# Shaping an antibody against a Raoultella transcriptional regulator

The target, a helix-turn-helix transcriptional regulator from Raoultella: MGYMIKSDYHLPPLVFTAQEINALTLGLSWVCHNTDADFKRIAKSTLAKIHSVTPDKLKEHIEYQSLLTGPGERDEAFFPELRHAINHRHKVQIAYCAKNERRSSRVIWPVALVYMEECWLLAGWCELRKDFRHFRTDRIIQIALLADKYNESRIGLLRKWRAQKGLRLDDEY

The starting antibody Fv: VH: QVQLLQSGAELVRPGSSVKISCKASGYTFTDYNMHWVKQRPGQGLEWIGQISPDDGVTHYNGNFRDKATLTADKSSSTAYMHLSSLTSEDSAVYFCARGDLENGQLDYWGQGTLVTVSA VL: DIQMTQSPASLSVSVGETVTITCRASENIGFFLIWYQQKQGKSPQLLVYAADELADGVPSRFSGSGSGTQYSLKINSLQSEDFGSYYCQHFFGGSLTFGAGTKLEIK

Here is the predicted structure of the unmutated complex.
Amino acid sequence: MGYMIKSDYHLPPLVFTAQEINALTLGLSWVCHNTDADFKRIAKSTLAKIHSVTPDKLKEHIEYQSLLTGPGERDEAFFPELRHAINHRHKVQIAYCAKNERRSSRVIWPVALVYMEECWLLAGWCELRKDFRHFRTDRIIQIALLADKYNESRIGLLRKWRAQKGLRLDDEY
Amino acid sequence: QVQLLQSGAELVRPGSSVKISCKASGYTFTDYNMHWVKQRPGQGLEWIGQISPDDGVTHYNGNFRDKATLTADKSSSTAYMHLSSLTSEDSAVYFCARGDLENGQLDYWGQGTLVTVSA
Amino acid sequence: DIQMTQSPASLSVSVGETVTITCRASENIGFFLIWYQQKQGKSPQLLVYAADELADGVPSRFSGSGSGTQYSLKINSLQSEDFGSYYCQHFFGGSLTFGAGTKLEIK
């Protein structure tokens, strides 16, 4: 009986150019700087895997990157909880403090976390407004993951969101 | 000038049912949730549940899920609570209260309806 | 469910004293902590919402404070009309729970 070393996750041999390694390294550096500790750990592990299989003459592109990301300054509070809610279609109650310091509660059907130039946005259907809304995650004071799940598929909601209020970049996926 | 006017006191027998009304005036009935709260003599406040008059969606305290049924009639601006299978434990004052949608506070309360369950 | 622990259960105090009532939540509830006053034989009345926002018509001797899991209601310079029961309440996490109450008696 042979052994199985997580064969479901074993990729076939891949060949990368130096430019492809630069692109991958930039993306993983971005995750390291802009996401929560769990995803940062995953990005670091992924980078280590890439480094270990990269030919020696190309390793300098990982070790001495020419494309760099700055330190992340965006608030990553609640990202594990929000990712979980999106993936499992949980309703989320947020305690939100708007720019004018008005404080309110919203029950949201979350569909995406959106990286923007100045902030992260939580995109979702707002039960109070009966409409899609965007909430800056750095203005969320607290969240509660509700036991209730929304009845629509996340893909269906995402499609509706793109059609009504989505970002232009969503049209090019 | 927001007012919540509840129906009068009820004296009922064990095992019976009672329906309490709460008529709202002075505001747009569908812009707020309506909550129901129990208070036994000399005791604290206990949340029973809430209803959104706009779409009829209800949420209950688990202790009351088999005891209370909340309804609302938009045309008369009236909320109702039906209590079933009454026992002496159900003897209390019952309040309706208007709940803010954003911050959840109960800003206006009805006068209370005394329910007495007596053999 | 989020549990609310309110203390003390009762106080006996004189007019002019300063009183602090506390409420502890079993989980972080953000700023959705609310205080009510109930005079004997009357319906409860809203005092404070969003932890520290004073409801309309409430005297400035009342103030709320706190965040996360620990909250307080403070009454400065107690008046004779302030006697009664006080309740905290949360509105977070899909449910609504009251504290057990604090009975404030004037000596």

Binder residues carry H: for the heavy chain or L: for the light chain, and target residues have no prefix. Numbering runs sequentially along each chain.

The site consists mostly of strands, around Gln93 to Tyr96, Arg102 to Arg106 and Ile141 to Ala144, with Leu128 and Arg129 on a loop. All structures and binding outcomes here are computed rather than measured, and may be mistaken. Each design is built on and compared with the best so far, called the working design.

## CDR-H2 and CDR-L1

H:His59, in CDR-H2, only grazes Asp148. Is complex formation favoured or disfavoured by H:His59→Gly?

It is strongly disfavoured in the prediction, and no reliable binding pose emerges. So faint a contact does not explain the loss, though glycine may deprive the antibody itself of structural support.

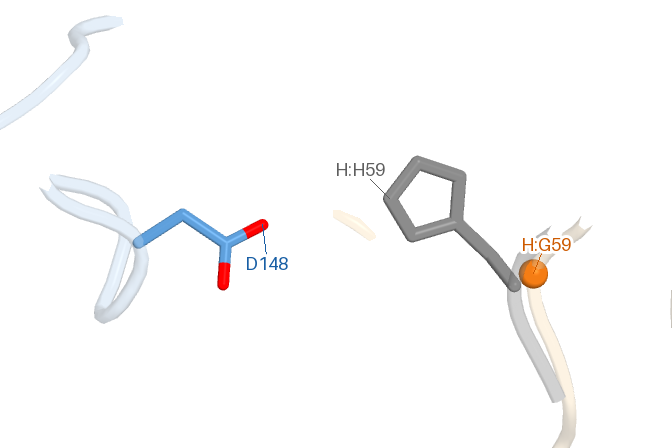
H:His59→Gly beside Asp148, with the old side chain in gray, the new one in orange and the target's residues in blue. Throughout, dashed lines are the polar contacts of just the one model drawn; the description keeps to bonds found in a majority of the models.

L:Phe32, in CDR-L1, rests against Ala95, Ser104 and Ser105. How does L:Phe32→Pro alter the way the binder recognises the target?

Predicted recognition worsens sharply, and the antibody cannot be placed with confidence. Proline removes the aromatic ring and restricts the backbone, which could both empty this patch and distort the loop.

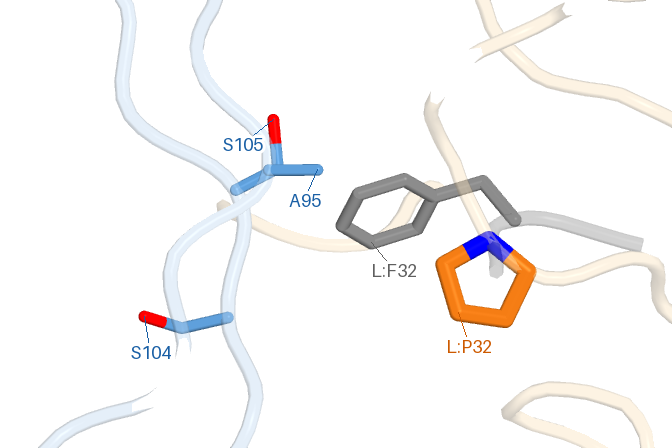
L:Phe32→Pro, overlaid on the earlier design's pose, with Ala95, Ser104 and Ser105.

## The heavy-chain loops

In CDR-H3, H:Leu101 lies against Leu128, H:Asn103 brushes Arg103, Ser104 and Ser105, and H:Gly104 makes no lasting contact. Does H:Leu101→Gln + H:Asn103→Thr + H:Gly104→Leu outperform the working design in binding?

Yes, it is predicted to do so by a wide margin, and all three replacements are carried forward. H:Gln101 still meets Leu128, H:Thr103 skims Arg103, and H:Leu104 now sits against Ser105, while H:Glu102 loses its packing with Ser104. The added leucine surface is a plausible benefit, but no single replacement can take the credit.

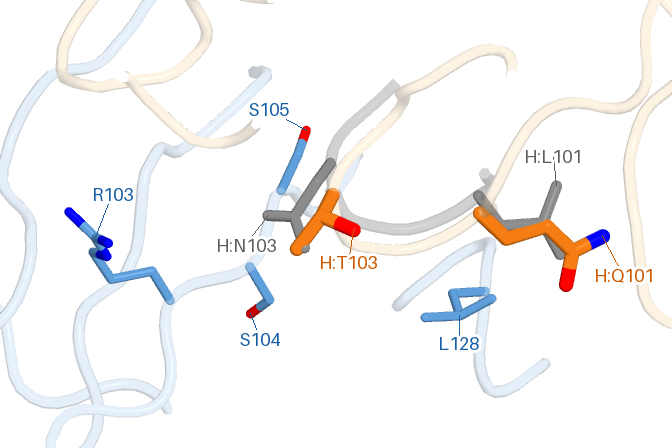
H:Leu101→Gln + H:Asn103→Thr with Arg103, Ser104, Ser105 and Leu128.

H:Asp54, in CDR-H2, forms a salt bridge with Lys130. What effect does H:Asp54→Tyr have on affinity?

There is no discernible effect on computed affinity, so aspartate stays. The tyrosine leans on Lys130, and neighbouring H:Asp55 also loses its salt bridge to that lysine. Ring packing may make up for the charge pairs, or they may contribute little.

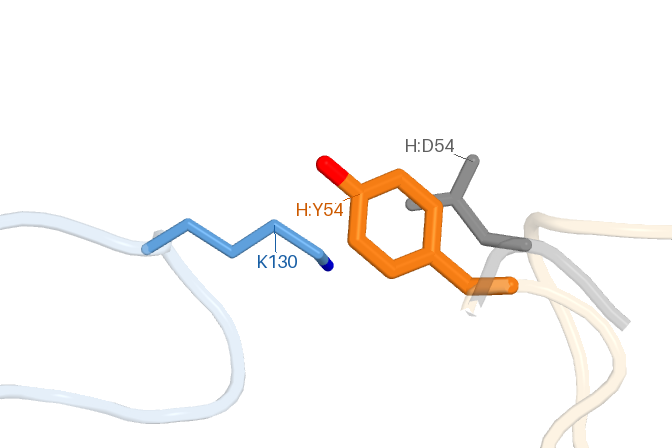
H:Asp54→Tyr next to Lys130.

## Around the strand from Arg102 to Arg106

L:Phe32 still covers Ala95, Ser104 and Ser105. What verdict would you give L:Phe32→Leu?

The verdict is favourable: modelled binding goes up, and this becomes the working design. Leucine retains Ala95 and Ser105, L:Phe31 picks up Ser104, and the bridge from H:Asp55 to Lys130 disappears. A smaller hydrophobic side chain may let CDR-L1 settle more comfortably over these small target residues.

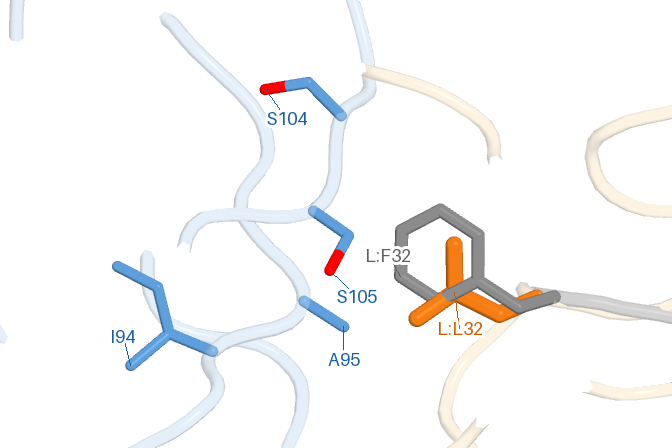
L:Phe32→Leu with Ile94, Ala95, Ser104 and Ser105.

H:Glu102 forms salt bridges with Arg102, Arg106 and Arg129, touches Leu128 and shares a backbone-to-backbone hydrogen bond with Ser105. L:Leu32 contacts Ala95 and Ser105, and L:Gly93 makes a backbone hydrogen bond to Gln93. Does H:Glu102→Thr + L:Leu32→Ile + L:Gly93→Leu favour or disfavour complex formation?

Formation is predicted to be heavily disfavoured, with no trustworthy pose. Threonine and isoleucine branch close to the backbone, and leucine lacks glycine's flexibility, so any of the three could disturb a contact loop.

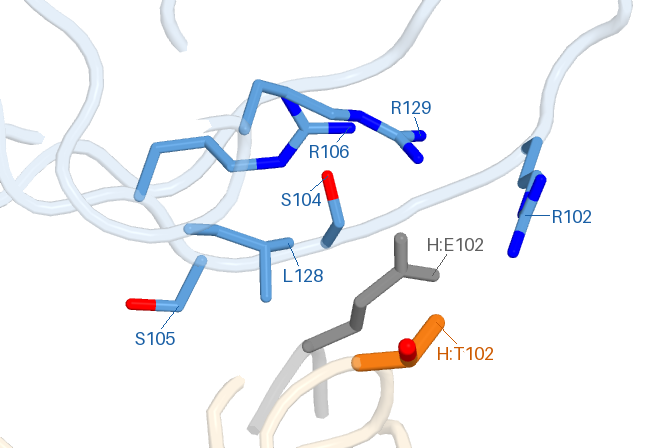
H:Glu102→Thr, overlaid on the earlier design's pose, with Arg102, Ser105, Arg106, Leu128 and Arg129.

L:Phe31 lies against Ala95, Tyr96, Arg103, Ser104 and Ile141, beside L:Leu32 on Ala95 and Ser105. In CDR-L2, L:Asp52 pairs with Arg103. How does L:Phe31→Trp + L:Leu32→Trp + L:Asp52→Tyr alter recognition?

Modelled recognition becomes much worse. L:Trp31 loses Tyr96, while L:Trp32 additionally reaches Gln93 and Ile94, and L:Gly94 gains a backbone hydrogen bond to Gln93. L:Tyr52 hardly meets Arg103, which also loses its salt bridge with L:Glu53. H:Glu102 parts from Arg102, and L:Asn28 from Gln142. The bulkier rings may shift the interface at the expense of charge pairing, though their individual effects are unresolved.

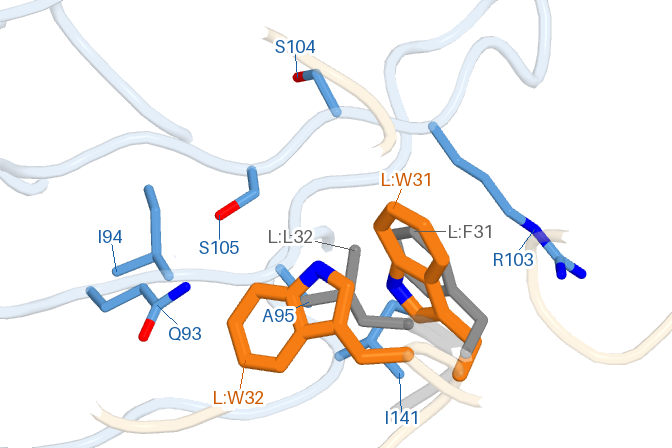
L:Phe31→Trp + L:Leu32→Trp with Gln93, Ile94, Ala95, Arg103, Ser104, Ser105 and Ile141.

## CDR-H3 at Leu128

H:Gln101 rests on Leu128. Is it fair to say that H:Gln101→Met outperforms the working design?

No, predicted binding is on par, and glutamine is retained. Methionine meets the same leucine, which suggests that a more hydrophobic side chain of similar length adds little here.

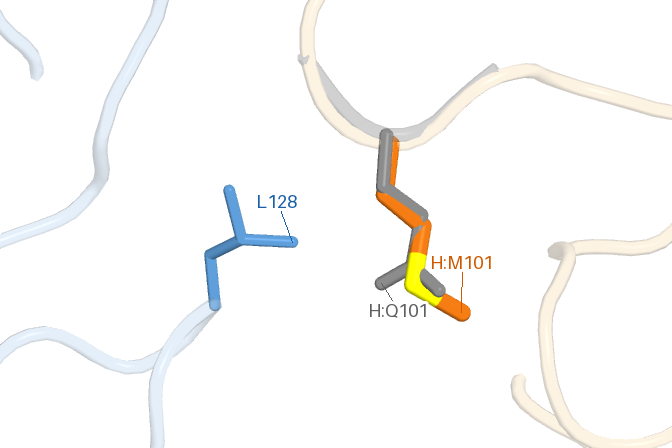
H:Gln101→Met beside Leu128.

H:Glu102 pairs with Arg102, Arg106 and Arg129 while contacting Ser105 and Leu128. What does H:Glu102→Gln do to affinity?

Expected affinity is essentially unchanged, and the working design keeps glutamate. Glutamine gives up the salt bridges but preserves the backbone hydrogen bond with Ser105 and the packing against Leu128. Shape and backbone placement therefore seem to matter more than charge.

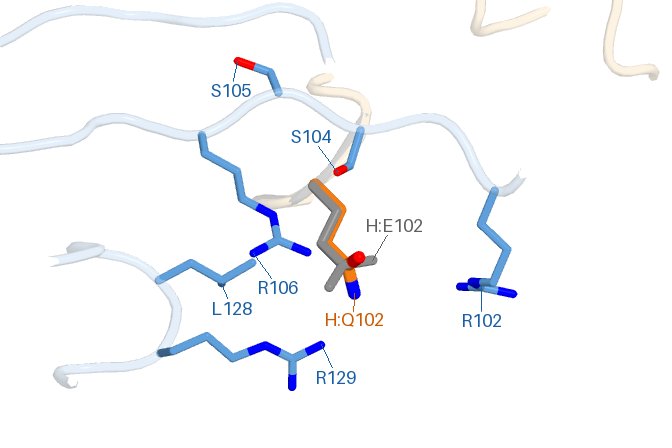
H:Glu102→Gln among Arg102, Ser105, Arg106, Leu128 and Arg129.

## The light chain along Ile141 to Ala144

L:Phe92, in CDR-L3, spans Gln93, Gln142, Ile143 and Ala144. How would you judge L:Phe92→Arg?

It is very unfavourable, with computed binding falling steeply. Arginine keeps only Ala144 of those partners and reaches Leu146. A salt bridge from H:Asp55 to Lys130 and a hydrogen bond from L:Asn28 to Gln142 appear but do not compensate. A flexible, charged side chain probably cannot cover these strands as the flat ring does.

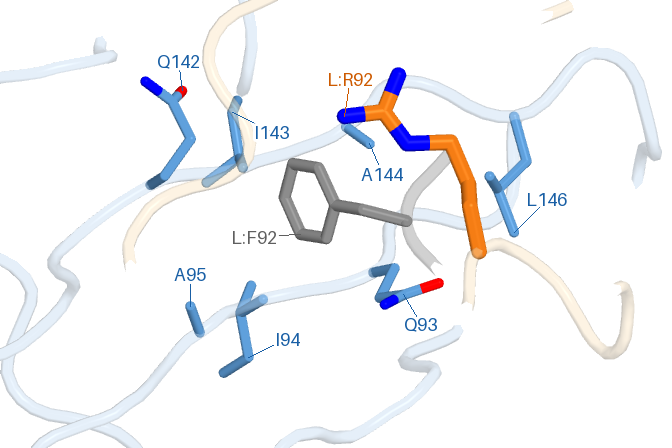
L:Phe92→Arg with Gln93, Gln142, Ile143, Ala144 and Leu146.

L:Gly30, in CDR-L1, just reaches Ile141 and Gln142. L:Phe92 covers Gln93 and Gln142 to Ala144, and L:Gly93 has its backbone bond to Gln93. Is complex formation favoured or disfavoured by L:Gly30→Tyr + L:Phe92→Pro + L:Gly93→Lys?

The prediction strongly disfavours it and gives no dependable arrangement of the complex. Crowding at L:30, loss of the L:Phe92 ring and a stiffer CDR-L3 are all possible causes.

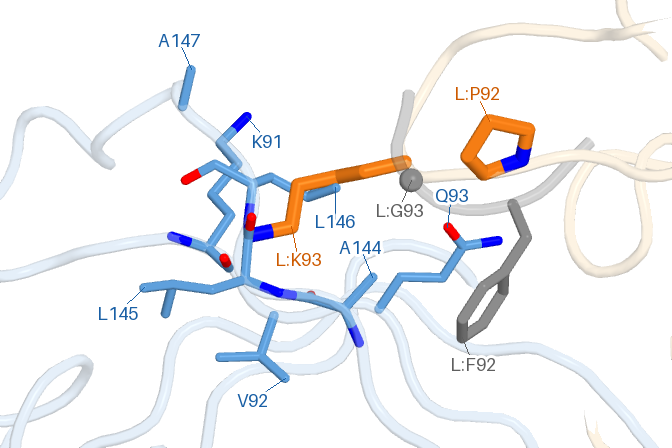
L:Phe92→Pro + L:Gly93→Lys, overlaid on the earlier design's pose, with Lys91 to Gln93 and Ala144 to Ala147.

Given the faint contact of L:Gly30 with Ile141 and Gln142, how does L:Gly30→Gln alone affect recognition?

Predicted recognition deteriorates greatly, leaving the pose uncertain. There may be too little room for a long side chain between the loop and the target.

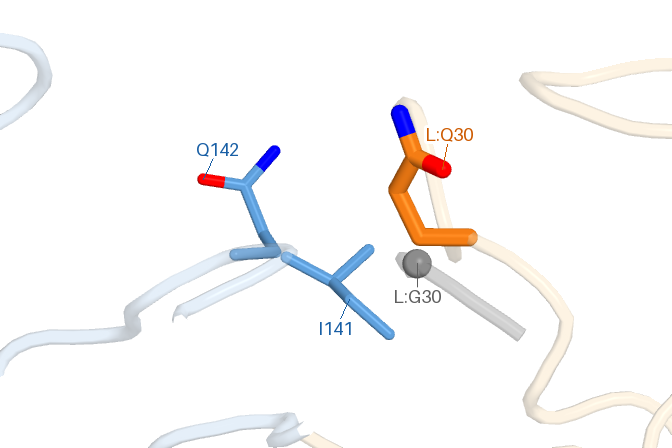
L:Gly30→Gln near Ile141 and Gln142.

Does L:Gly30→Arg, at the same glycine bordering Ile141 and Gln142, outperform the working design?

No, it falls far short in modelled binding, again without a convincing pose. Since neutral glutamine and charged arginine fare alike, size is a likelier cause than charge.

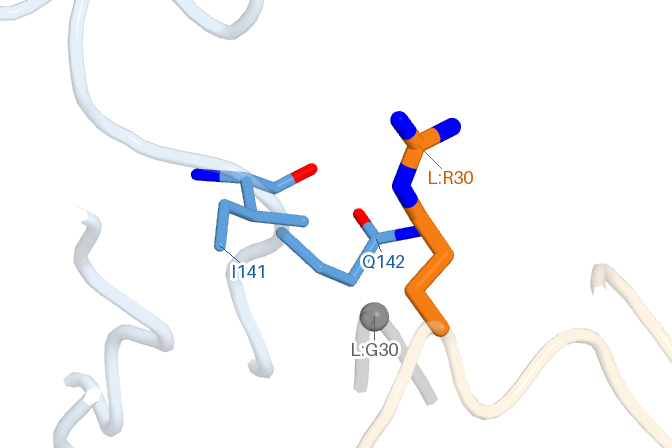
L:Gly30→Arg near Ile141 and Gln142.

H:Val57, in CDR-H2, has no persistent target contact, L:Gly30 skims Ile141 and Gln142, and L:Glu53 forms a salt bridge with Arg103. How does H:Val57→Thr + L:Gly30→Ala + L:Glu53→Lys affect affinity?

Predicted affinity stays about level, and the replacements are not adopted. H:Thr57 remains unengaged, L:Ala30 nestles against Ile141, and L:Lys53 puts a positive charge near Arg103. L:Phe31 loses Ile141, L:Leu32 loses Ala95, and L:Ala50 loses its backbone hydrogen bond to Arg103. Alanine appears small enough to fit and the L:Glu53 bridge seems dispensable, although gains and losses could be cancelling.

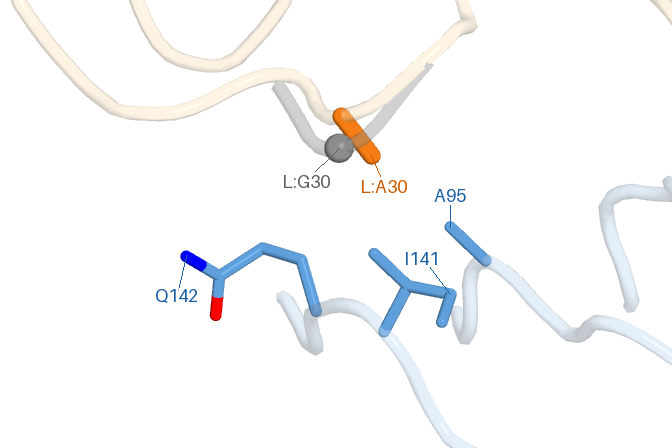
L:Gly30→Ala with Ala95, Ile141 and Gln142.

## The whole interface

The best design carries H:Leu101→Gln + H:Asn103→Thr + H:Gly104→Leu + L:Phe32→Leu. It is predicted to bind far better than the starting antibody, with moderate confidence in the modelled interface.

Its sequence: VH: QVQLLQSGAELVRPGSSVKISCKASGYTFTDYNMHWVKQRPGQGLEWIGQISPDDGVTHYNGNFRDKATLTADKSSSTAYMHLSSLTSEDSAVYFCARGDQETLQLDYWGQGTLVTVSA VL: DIQMTQSPASLSVSVGETVTITCRASENIGFLLIWYQQKQGKSPQLLVYAADELADGVPSRFSGSGSGTQYSLKINSLQSEDFGSYYCQHFFGGSLTFGAGTKLEIK

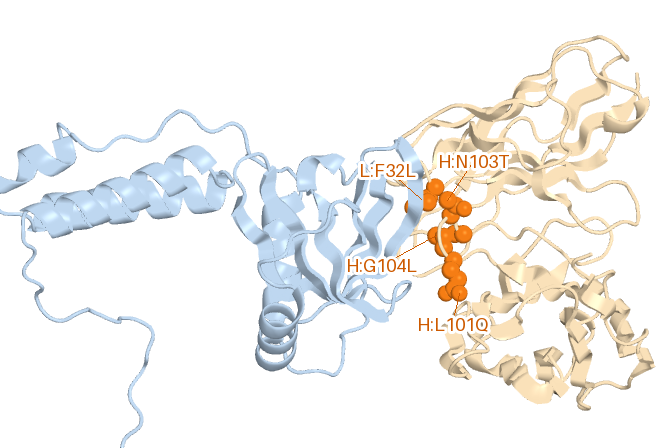
The final complex, with the target in pale blue, the binder in pale orange and the side chains that differ from the start as orange spheres.

The predictions favour hydrophobic cover over the target's strands: phenylalanine at L:92, leucine at L:32 and probably phenylalanine at L:31. In CDR-H3 they favour H:Gln101, H:Thr103 and H:Leu104 as a set, with methionine equally acceptable at H:101. Either glutamate or glutamine at H:102 preserves the backbone bond to Ser105.

Acidic residues face the target's basic side chains, but the salt bridges from H:Asp54 and H:Glu102 can each be given up at little predicted cost. The changes to avoid are long side chains at L:30, proline at L:32, arginine at L:92, glycine at H:59, and larger aromatic rings introduced together at L:31, L:32 and L:52.